# Side-chain swaps in an antibody Fv modelled against a RelE/ParE toxin

The starting design is an antibody Fv whose VH and VL domains both rest against the target, a RelE/ParE family toxin from a type II toxin-antitoxin system of Mammaliicoccus sciuri.

Target sequence: MRVYIEIVNKDLEKIRKSNSSTRNSVFGHISYLEGAGTEVRRPKADKVEKDIWELRPKKYRILYTYINNEAYLLVVFKKSGNKIPTKELELARKRLETLK

Starting design: VH: EVQLQQSGPELVQPGASVKISCKTSGYTFKLHVNHWVKQSHGKSLEWIGGILQLFDKTSYKQSFKDKATLTVDKSSSTAYMELNSLTSEDSAVYYCATISGLYWGQGTLVTVSA VL: DILLTQSPAILSVSPGERVSFSCRASQSVFSFLHWFQQRINGSPRLLIEYAYKLRSGIPSRFSGSGSGTDFTLTINSVESEDIADYYCQQDFSPLPTFGSGTKLEIK

Computed backbone of the complex, before any changes:
Amino acid sequence: MRVYIEIVNKDLEKIRKSNSSTRNSVFGHISYLEGAGTEVRRPKADKVEKDIWELRPKKYRILYTYINNEAYLLVVFKKSGNKIPTKELELARKRLETLK
Amino acid sequence: EVQLQQSGPELVQPGASVKISCKTSGYTFKLHVNHWVKQSHGKSLEWIGGILQLFDKTSYKQSFKDKATLTVDKSSSTAYMELNSLTSEDSAVYYCATISGLYWGQGTLVTVSA
Amino acid sequence: DILLTQSPAILSVSPGERVSFSCRASQSVFSFLHWFQQRINGSPRLLIEYAYKLRSGIPSRFSGSGSGTDFTLTINSVESEDIADYYCQQDFSPLPTFGSGTKLEIK
Repeated sequence: MRVYIEIVNKDLEKIRKSNSSTRNSVFGHISYLEGAGTEVRRPKADKVEKDIWELRPKKYRILYTYINNEAYLLVVFKKSGNKIPTKELELARKRLETLK
Repeated sequence: EVQLQQSGPELVQPGASVKISCKTSGYTFKLHVNHWVKQSHGKSLEWIGGILQLFDKTSYKQSFKDKATLTVDKSSSTAYMELNSLTSEDSAVYYCATISGLYWGQGTLVTVSA
Repeated sequence: DILLTQSPAILSVSPGERVSFSCRASQSVFSFLHWFQQRINGSPRLLIEYAYKLRSGIPSRFSGSGSGTDFTLTINSVESEDIADYYCQQDFSPLPTFGSGTKLEIK
């Protein structure tokens, strides 16, 4: 499945400069999404709400959506607990609305 | 079917500017990124920059930051690249392309005469 | 910038032969490596995306393999219409780069 990363390029560039363990985990999960498509499974991915999914790499979370058999990364943020911060989820919903 | 139609060839003098257009037709607005690529005669492809139309985000390769200006007219589904202060080193074929190069324009030959 | 090194610069083969194109990245690009064909006077044409995924409408004699830094494009049985330049391209970074290309010639 094609995965569009351009919306979050700025955040991903910061991660490319991080330590190799974090970088490999984040980009490894993006590659997993590309390979698995809609057949993603825990612990690597999970559904958050209607039309919003998450990838679960080390130290980060990536919110994304599926549109016409393609995946769009919407938000990248540093994990700070077990819950997705409200601001990140609101940003993901706003960006999803722009794509629709 | 998606088509990218570029403006025709340009013959220009050194120091001039040129503006190349890339009109997208077909089912294209889900493909919200336009990339521009330079190919000098007999040489490889070089990415210039790209624009994410829906979010008005533009990025450039550093070497093109002062050479190229990328814009989009969303109402006409047309992307533009303006090249300034042209020299003979700017003579090339210039392509517009969609994300990951799935669709390419036919190319625009720019020749800067000595 | 991520440097993509393609080797050899020129491949010269007979029709029906198997040929392989090499692309090496200066750092891991994971699976974010794509292959393009460019015939003389033509625009680049996407053959393979994400290292191994054959695009719709591309002949099955084309295949791709590899991940990380070492990638291979293979034509199982070369045909005369395959005369072209072949490029690898990465979009792992926000600054995509292309390899220098490999020219395929048919004897």

Numbering is sequential along each chain and follows no antibody scheme. Binder residues are marked VH or VL, and all others belong to the target.

VH Ile99 and VH Ser100 cover the target's N-terminal stretch at Arg2, Tyr4 and Glu6, while VH Leu54 and VH Phe55 lie against its C-terminal helix. VL Phe30, VL Phe32 and VL Phe92 meet a helical face bearing Arg16, Phe27 and Ile30. Salt bridges join VL Glu49 to Arg2 and VL Lys53 to Glu34.

All structures and outcomes here are a model's predictions, plausible but never checked by measurement. Each trial makes its swaps in the running best, initially the starting design.

## Trial 1: VH serine 100 to histidine, VL phenylalanine 92 to tyrosine

In predicted binding, these swaps make the binder far superior to the starting design. In CDR-H3, VH His100 keeps serine's contact with Arg2 and also reaches Tyr4, plausibly because a ring offers more surface. In CDR-L3, VL Tyr92 stays against Arg16 and Phe27, although the backbone hydrogen bond to Arg16 disappears. VL Phe30 gains contact with Arg23. Neither swap can be credited alone, and both are carried forward.

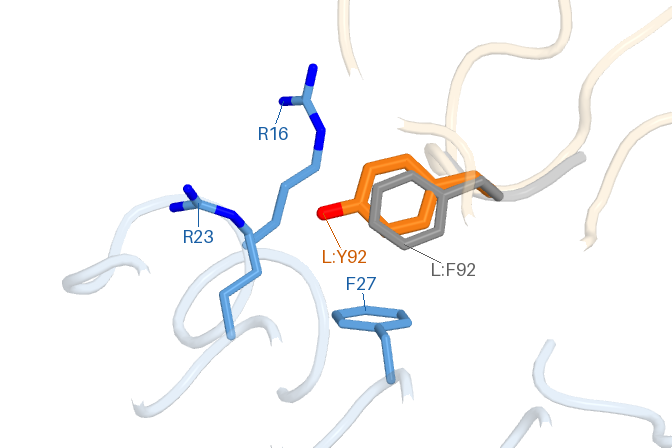
VL phenylalanine 92 to tyrosine near target Arg16, Arg23 and Phe27, with the old side chain gray, the new one orange and target residues blue. Each close-up shows one of several predicted models, with close polar atoms joined by dashes; the text follows the consensus of the predictions, so the two can differ.

## Trial 2: VH histidine 100 to phenylalanine, VL serine 31 to asparagine

This mutant is expected to bind less avidly than the running best. VH Phe100 meets Arg2 and Tyr4 as histidine does, and VL Asn31 in CDR-L1 keeps the hydrogen bond to target Ser31 while adding another to Glu34. However, VH Ile99 loses its packing against Tyr4 and Glu6, and VH Leu52 leaves Glu6. These losses may outweigh the new contacts, and neither swap is kept.

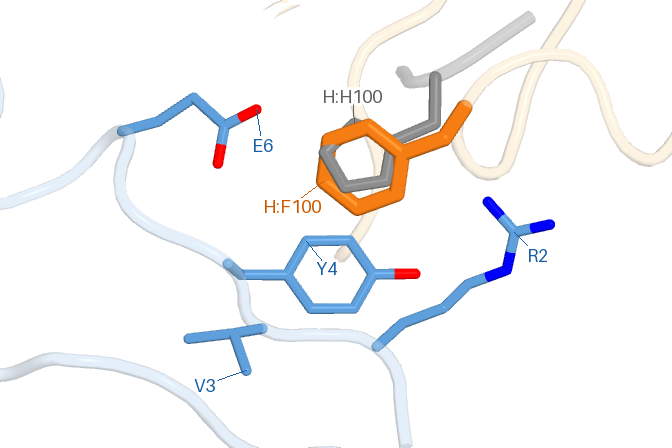
VH histidine 100 to phenylalanine near target Arg2, Tyr4 and Glu6.

## Trial 3: VL tyrosine 52 to aspartate, VL tyrosine 92 to histidine

The pair is a large loss for predicted binding. VL Tyr52 in CDR-L2 has no steady target contact, whereas VL Tyr92 lies against Arg16 and Phe27. The mutant cannot be placed reliably, so its contacts offer no explanation.

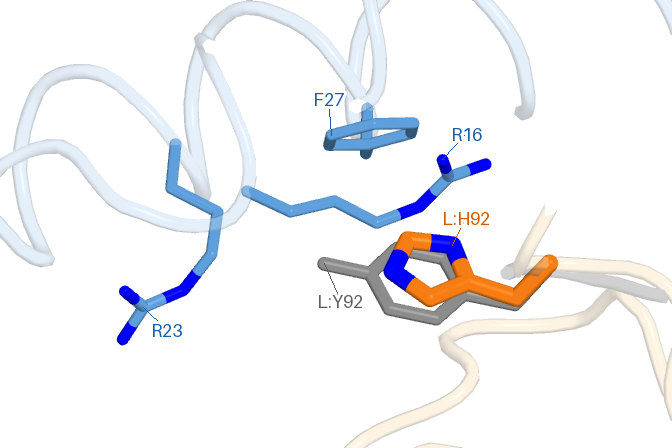
VL tyrosine 92 to histidine near target Arg16, Arg23 and Phe27.

## Trial 4: VH leucine 54 to tyrosine, VL serine 31 to tyrosine

In modelled binding, the two tyrosines make the binder far inferior to the running best. Beforehand, VH Leu54 in CDR-H2 rests on Thr98 and Leu99, and VL Ser31 hydrogen-bonds to target Ser31. Bulky rings might crowd either site, but the mutant's position is too uncertain to show this.

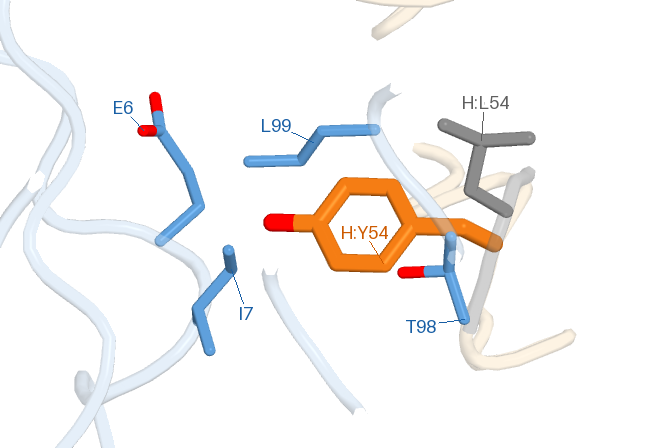
VH leucine 54 to tyrosine near target Thr98 and Leu99.

## Trial 5: VL glutamate 49 to aspartate, VL tyrosine 92 to tryptophan

This mutant is predicted to bind much less avidly than the running best, and no dependable complex emerges. Aspartate keeps the charge of the framework residue VL Glu49 but may be too short for its salt bridge with Arg2. Tryptophan, for its part, may overfill the space beside Arg16 and Phe27.

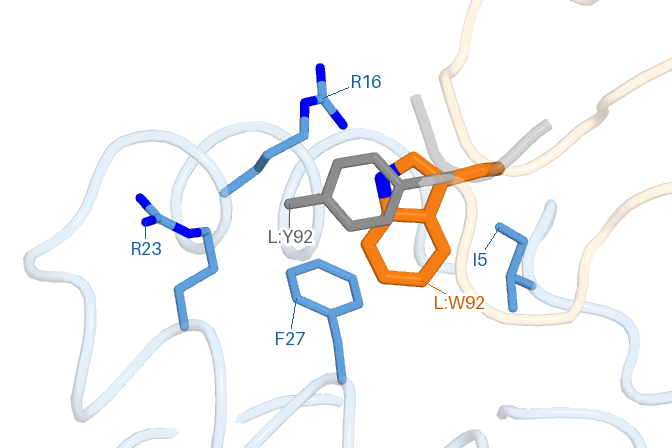
VL tyrosine 92 to tryptophan near target Ile5, Arg16 and Phe27.

## Trial 6: VH leucine 54 to arginine, VL tyrosine 92 to phenylalanine

Together these swaps are a loss for computed binding. VH Arg54 trades leucine's packing against Thr98 and Leu99 for hydrogen bonds to their backbone, which may not repay the cost of drawing a charge out of water. VL Phe92 retains Arg16 and Phe27, but VL Phe30 loses Arg23. Either swap could be responsible.

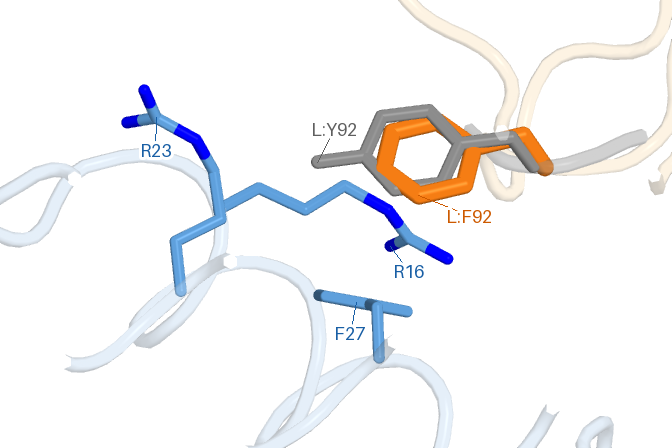
VL tyrosine 92 to phenylalanine near target Arg16, Arg23 and Phe27.

## Trial 7: VH leucine 52 to tryptophan, VH leucine 54 to arginine

In predicted binding, these CDR-H2 swaps leave the binder inferior to the running best. VH Trp52 extends leucine's contact with Glu6 to Ile7, Tyr72 and Leu99. VH Arg54 gives up Leu99 and hydrogen-bonds to the backbone of Thr98 and Lys100, while VH Ile99 loses Glu6. Broader contact is thus no guarantee of improvement. Arginine, shared with the previous trial, is a suspect but is not tested alone.

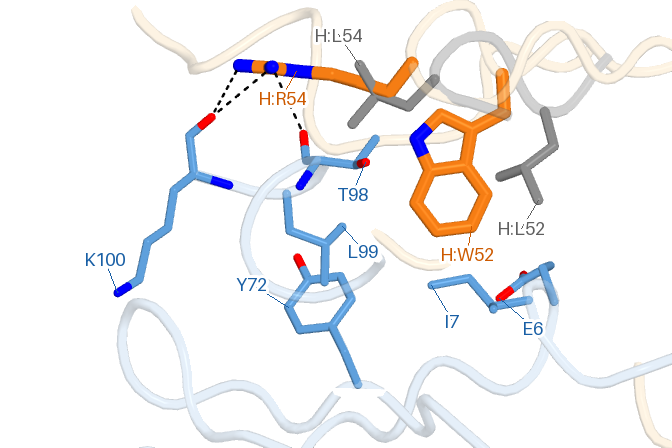
VH leucine 52 to tryptophan and leucine 54 to arginine near target Glu6, Tyr72, Thr98 and Leu99.

## Trial 8: VH phenylalanine 29 to isoleucine, VH leucine 31 to isoleucine

This CDR-H1 mutant is expected to bind about as well as the running best. VH Ile31 preserves leucine's contacts with Ile7, Tyr72 and Leu99 but drops Tyr4. VH Ile29 just grazes Tyr72, where phenylalanine has no steady contact. The hydrophobic patch seems to tolerate a similar aliphatic shape, and the running best stands.

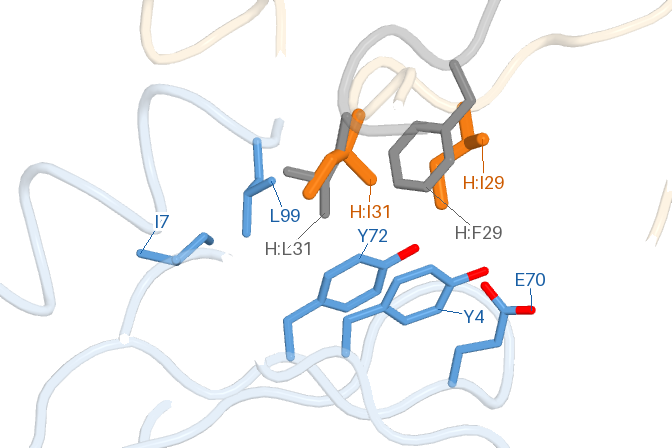
VH leucine 31 to isoleucine and phenylalanine 29 to isoleucine near target Tyr4, Ile7, Tyr72 and Leu99.

## Trial 9: VH leucine 52 to valine, VL serine 31 to glycine

Shortening both residues is a large loss for predicted binding. VH Val52 still meets Glu6, but VL Gly31 only brushes target Ser31. Glycine removes the hydrogen-bonding hydroxyl and may loosen the loop, although valine could also contribute.

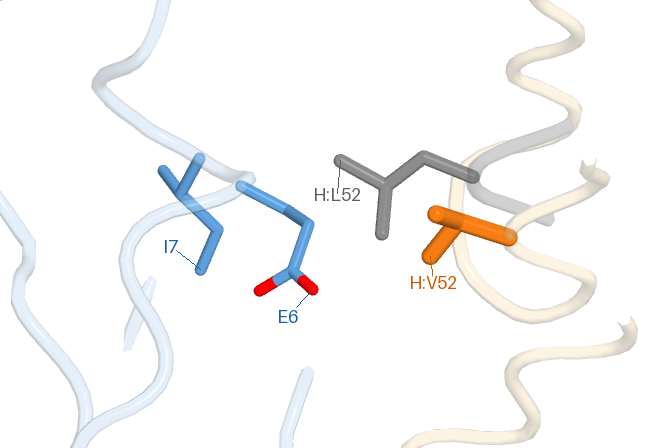
VH leucine 52 to valine near target Glu6 and Ile7.

## Trial 10: VH leucine 31 to phenylalanine, VL tyrosine 92 to phenylalanine

In computed binding, the two phenylalanines make the binder inferior to the running best. VH Phe31 holds Tyr72 and Leu99 but loses Tyr4 and Ile7, suggesting that a flat ring fits this patch less well than a branched chain. VL Phe92 keeps tyrosine's partners, though the missing hydroxyl may also matter.

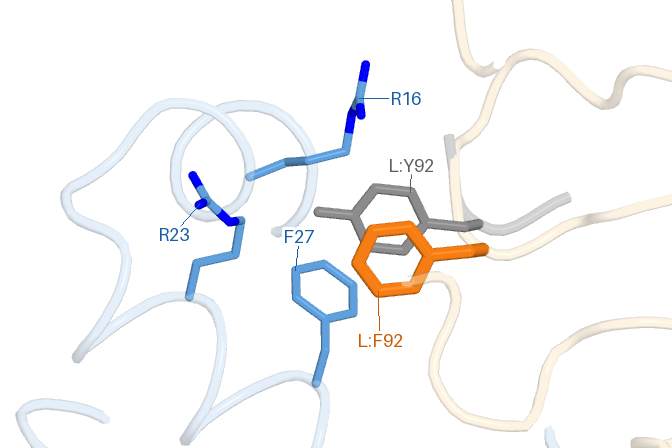
VL tyrosine 92 to phenylalanine beside target Arg16, Arg23 and Phe27.

## Trial 11: VL phenylalanine 30 to leucine, VL lysine 53 to methionine

This mutant is predicted to bind far less avidly than the running best. Before the swaps, VL Phe30 in CDR-L1 spans Arg23, Asn24 and Phe27, while VL Lys53 only skims Met1. Losing the ring or the positive charge could be costly, but the model finds no trustworthy arrangement from which to judge.

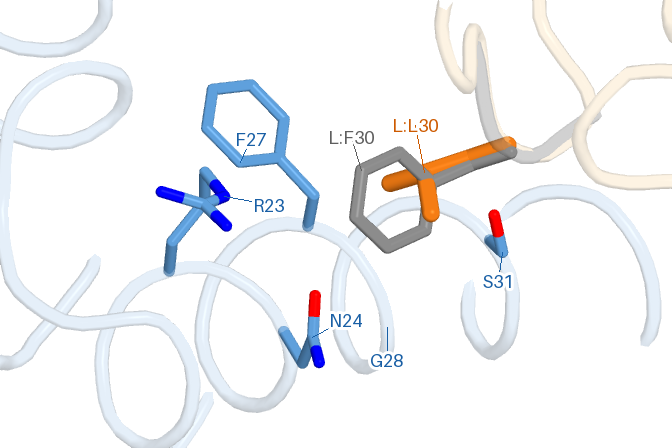
VL phenylalanine 30 to leucine near target Arg23, Asn24 and Phe27.

## Trial 12: VL tyrosine 50 to methionine, VL serine 93 to aspartate

The combination is a large loss for modelled binding. VL Tyr50 in CDR-L2 lies against Arg2 and Glu34 and hydrogen-bonds to the Val3 backbone, whereas methionine keeps only Glu34. VL Asp93 replaces a faint contact with Arg16 by a probably repulsive approach to Glu13. The hydrogen bond between VL Ser31 and target Ser31 also disappears.

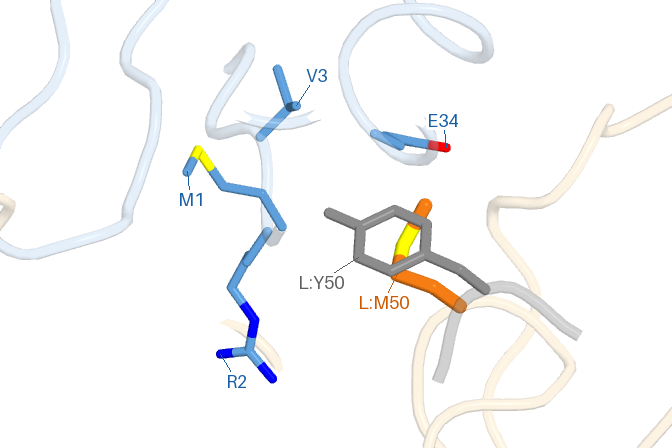
VL tyrosine 50 to methionine near target Arg2, Val3 and Glu34.

## Trial 13: VH isoleucine 99 to threonine, VL tyrosine 92 to methionine

In predicted binding, these swaps make the binder superior to the running best. VH Thr99 keeps Tyr4 but releases Glu6, and VL Met92 keeps Phe27 but releases Arg16, so their own contacts do not explain the gain. The benefit may be indirect: VL Phe30 exchanges Arg23 for target Gly28 and Ser31, and VL Ser31 gains a hydrogen bond to Glu34. Both swaps are carried forward.

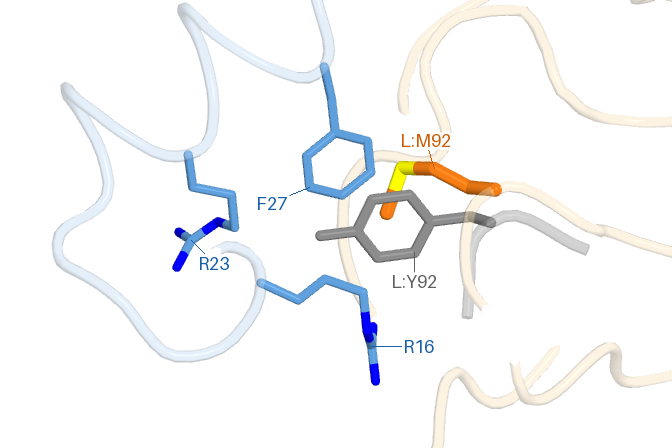
VL tyrosine 92 to methionine near target Arg16, Arg23 and Phe27.

## Trial 14: VH threonine 58 to isoleucine, VL methionine 92 to tyrosine

This mutant is expected to bind much as the running best does. Neither residue at VH position 58 steadily touches the target. VL Tyr92 recovers Arg16, with a backbone hydrogen bond, and VL Phe30 returns from Gly28 to Arg23. The tie hints that the previous gain owes more to VH Thr99 than to methionine. Neither swap is adopted.

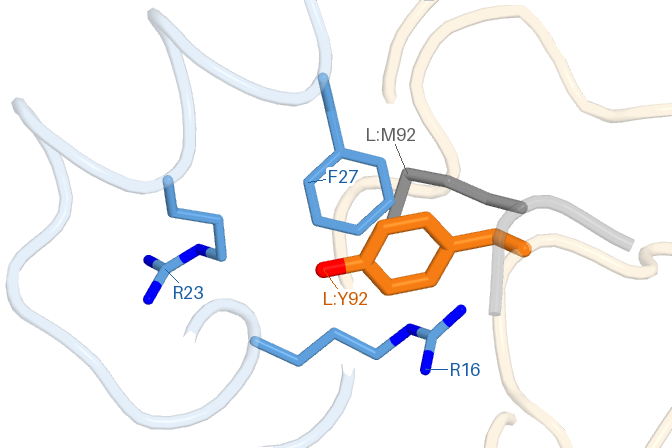
VL methionine 92 to tyrosine near target Arg16, Arg23 and Phe27.

## Trial 15: VH histidine 32 to aspartate, VL proline 94 to glutamate

The two acidic swaps are a large loss for predicted binding, and the Fv shifts on the target. VH Asp32, replacing a histidine without steady contact, ends up near the like-charged Glu34. VL Glu94 abandons proline's place against Asn9 and Glu13 and merely grazes Asn24 and Ser25. Charge repulsion and the loss of proline's rigidity are plausible causes.

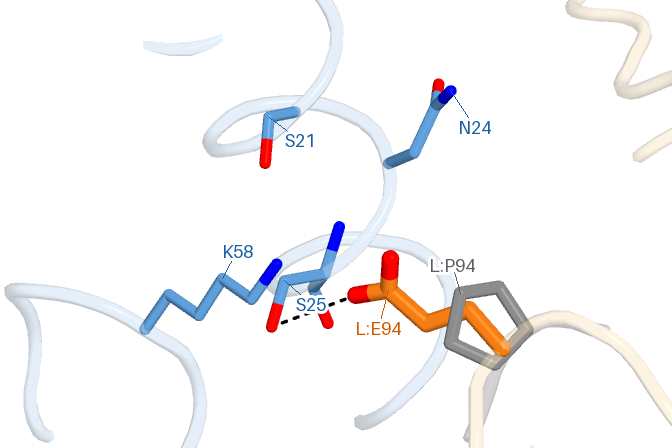
VL proline 94 to glutamate near target Asn24 and Ser25, with the old binder laid onto the new pose.

## Trial 16: VL serine 31 to asparagine, VL methionine 92 to tyrosine

In modelled binding, this pair makes the binder superior to the running best. VL Asn31 maintains the hydrogen bonds to target Ser31 and Glu34. VL Tyr92 keeps Phe27 and adds packing and a backbone hydrogen bond at Arg16, while VL Pro94 reaches Arg16 and VL Phe30 regains Arg23. Comparison with trial 14 suggests that asparagine helps, but that design also differs at VH position 58, and asparagine accompanies a loss in trial 2. Its value may depend on context. Both swaps are kept.

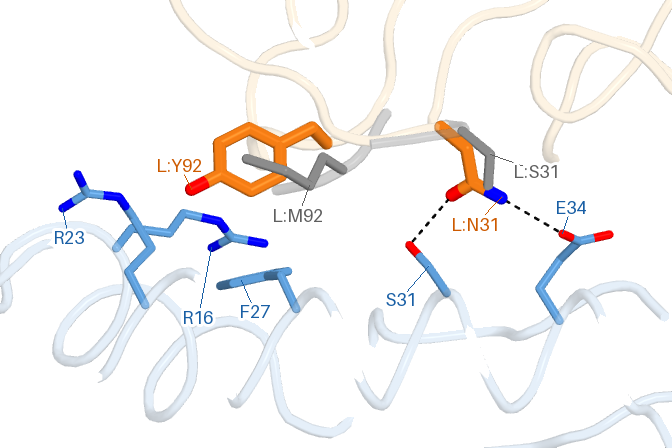
VL methionine 92 to tyrosine and serine 31 to asparagine near target Arg16, Phe27, Ser31 and Glu34.

## Trial 17: VH leucine 102 to phenylalanine, VL phenylalanine 30 to leucine

This mutant is predicted to bind far less avidly than the running best. VH Phe102 in CDR-H3 meets Arg2 as leucine does, but VL Leu30 keeps only Phe27, losing Arg23 and Asn24. Together with trial 11, this suggests that the helical face needs the ring's breadth, though neither trial isolates it.

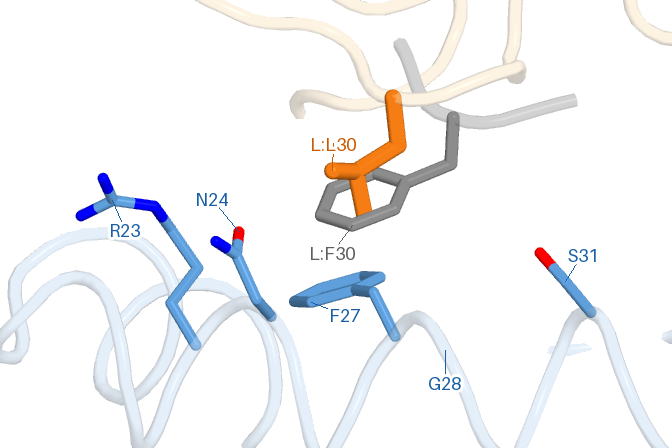
VL phenylalanine 30 to leucine beside target Arg23, Asn24 and Phe27.

## What this target wants from a binder

The overall best is the design from trial 16, which has a confidently modelled interface and is predicted to bind far better than the start. It carries VH isoleucine 99 to threonine, VH serine 100 to histidine, VL serine 31 to asparagine and VL phenylalanine 92 to tyrosine.

Final design: VH: EVQLQQSGPELVQPGASVKISCKTSGYTFKLHVNHWVKQSHGKSLEWIGGILQLFDKTSYKQSFKDKATLTVDKSSSTAYMELNSLTSEDSAVYYCATTHGLYWGQGTLVTVSA VL: DILLTQSPAILSVSPGERVSFSCRASQSVFNFLHWFQQRINGSPRLLIEYAYKLRSGIPSRFSGSGSGTDFTLTINSVESEDIADYYCQQDYSPLPTFGSGTKLEIK

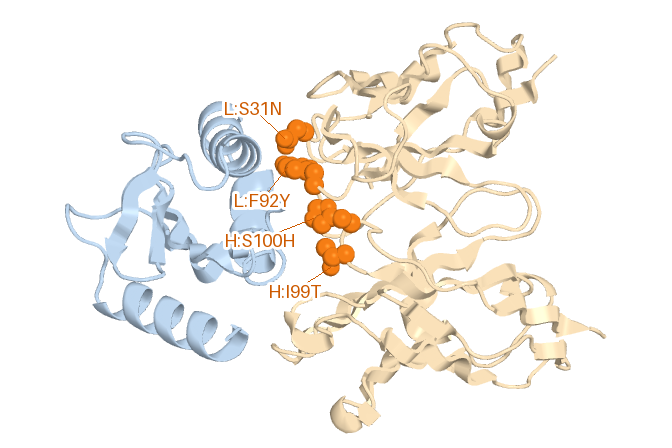
The final complex, with the target pale blue, the binder pale orange and side chains that differ from the start as orange spheres.

On the helical face around Phe27, the predictions favor an aromatic ring at VL position 30 and a small hydrogen-bonding side chain at VL position 31. VL position 92 suits tyrosine against Arg16 and Phe27, with methionine a workable alternative.

Along the N-terminal stretch, they favor VH Thr99 and VH His100 against Tyr4, VL Glu49 paired with Arg2, and VL Tyr50 bonded to the Val3 backbone. Near Leu99, they favor branched aliphatic residues at VH positions 31 and 54, alongside VH Phe55, which makes broad contact but is never varied.

The predictions disfavor acidic residues at VL positions 93 and 94 near Glu13, glycine or tyrosine at VL position 31, histidine or tryptophan at VL position 92, and arginine or tyrosine at VH position 54. Because the swaps come in pairs, each preference at a single position remains an inference.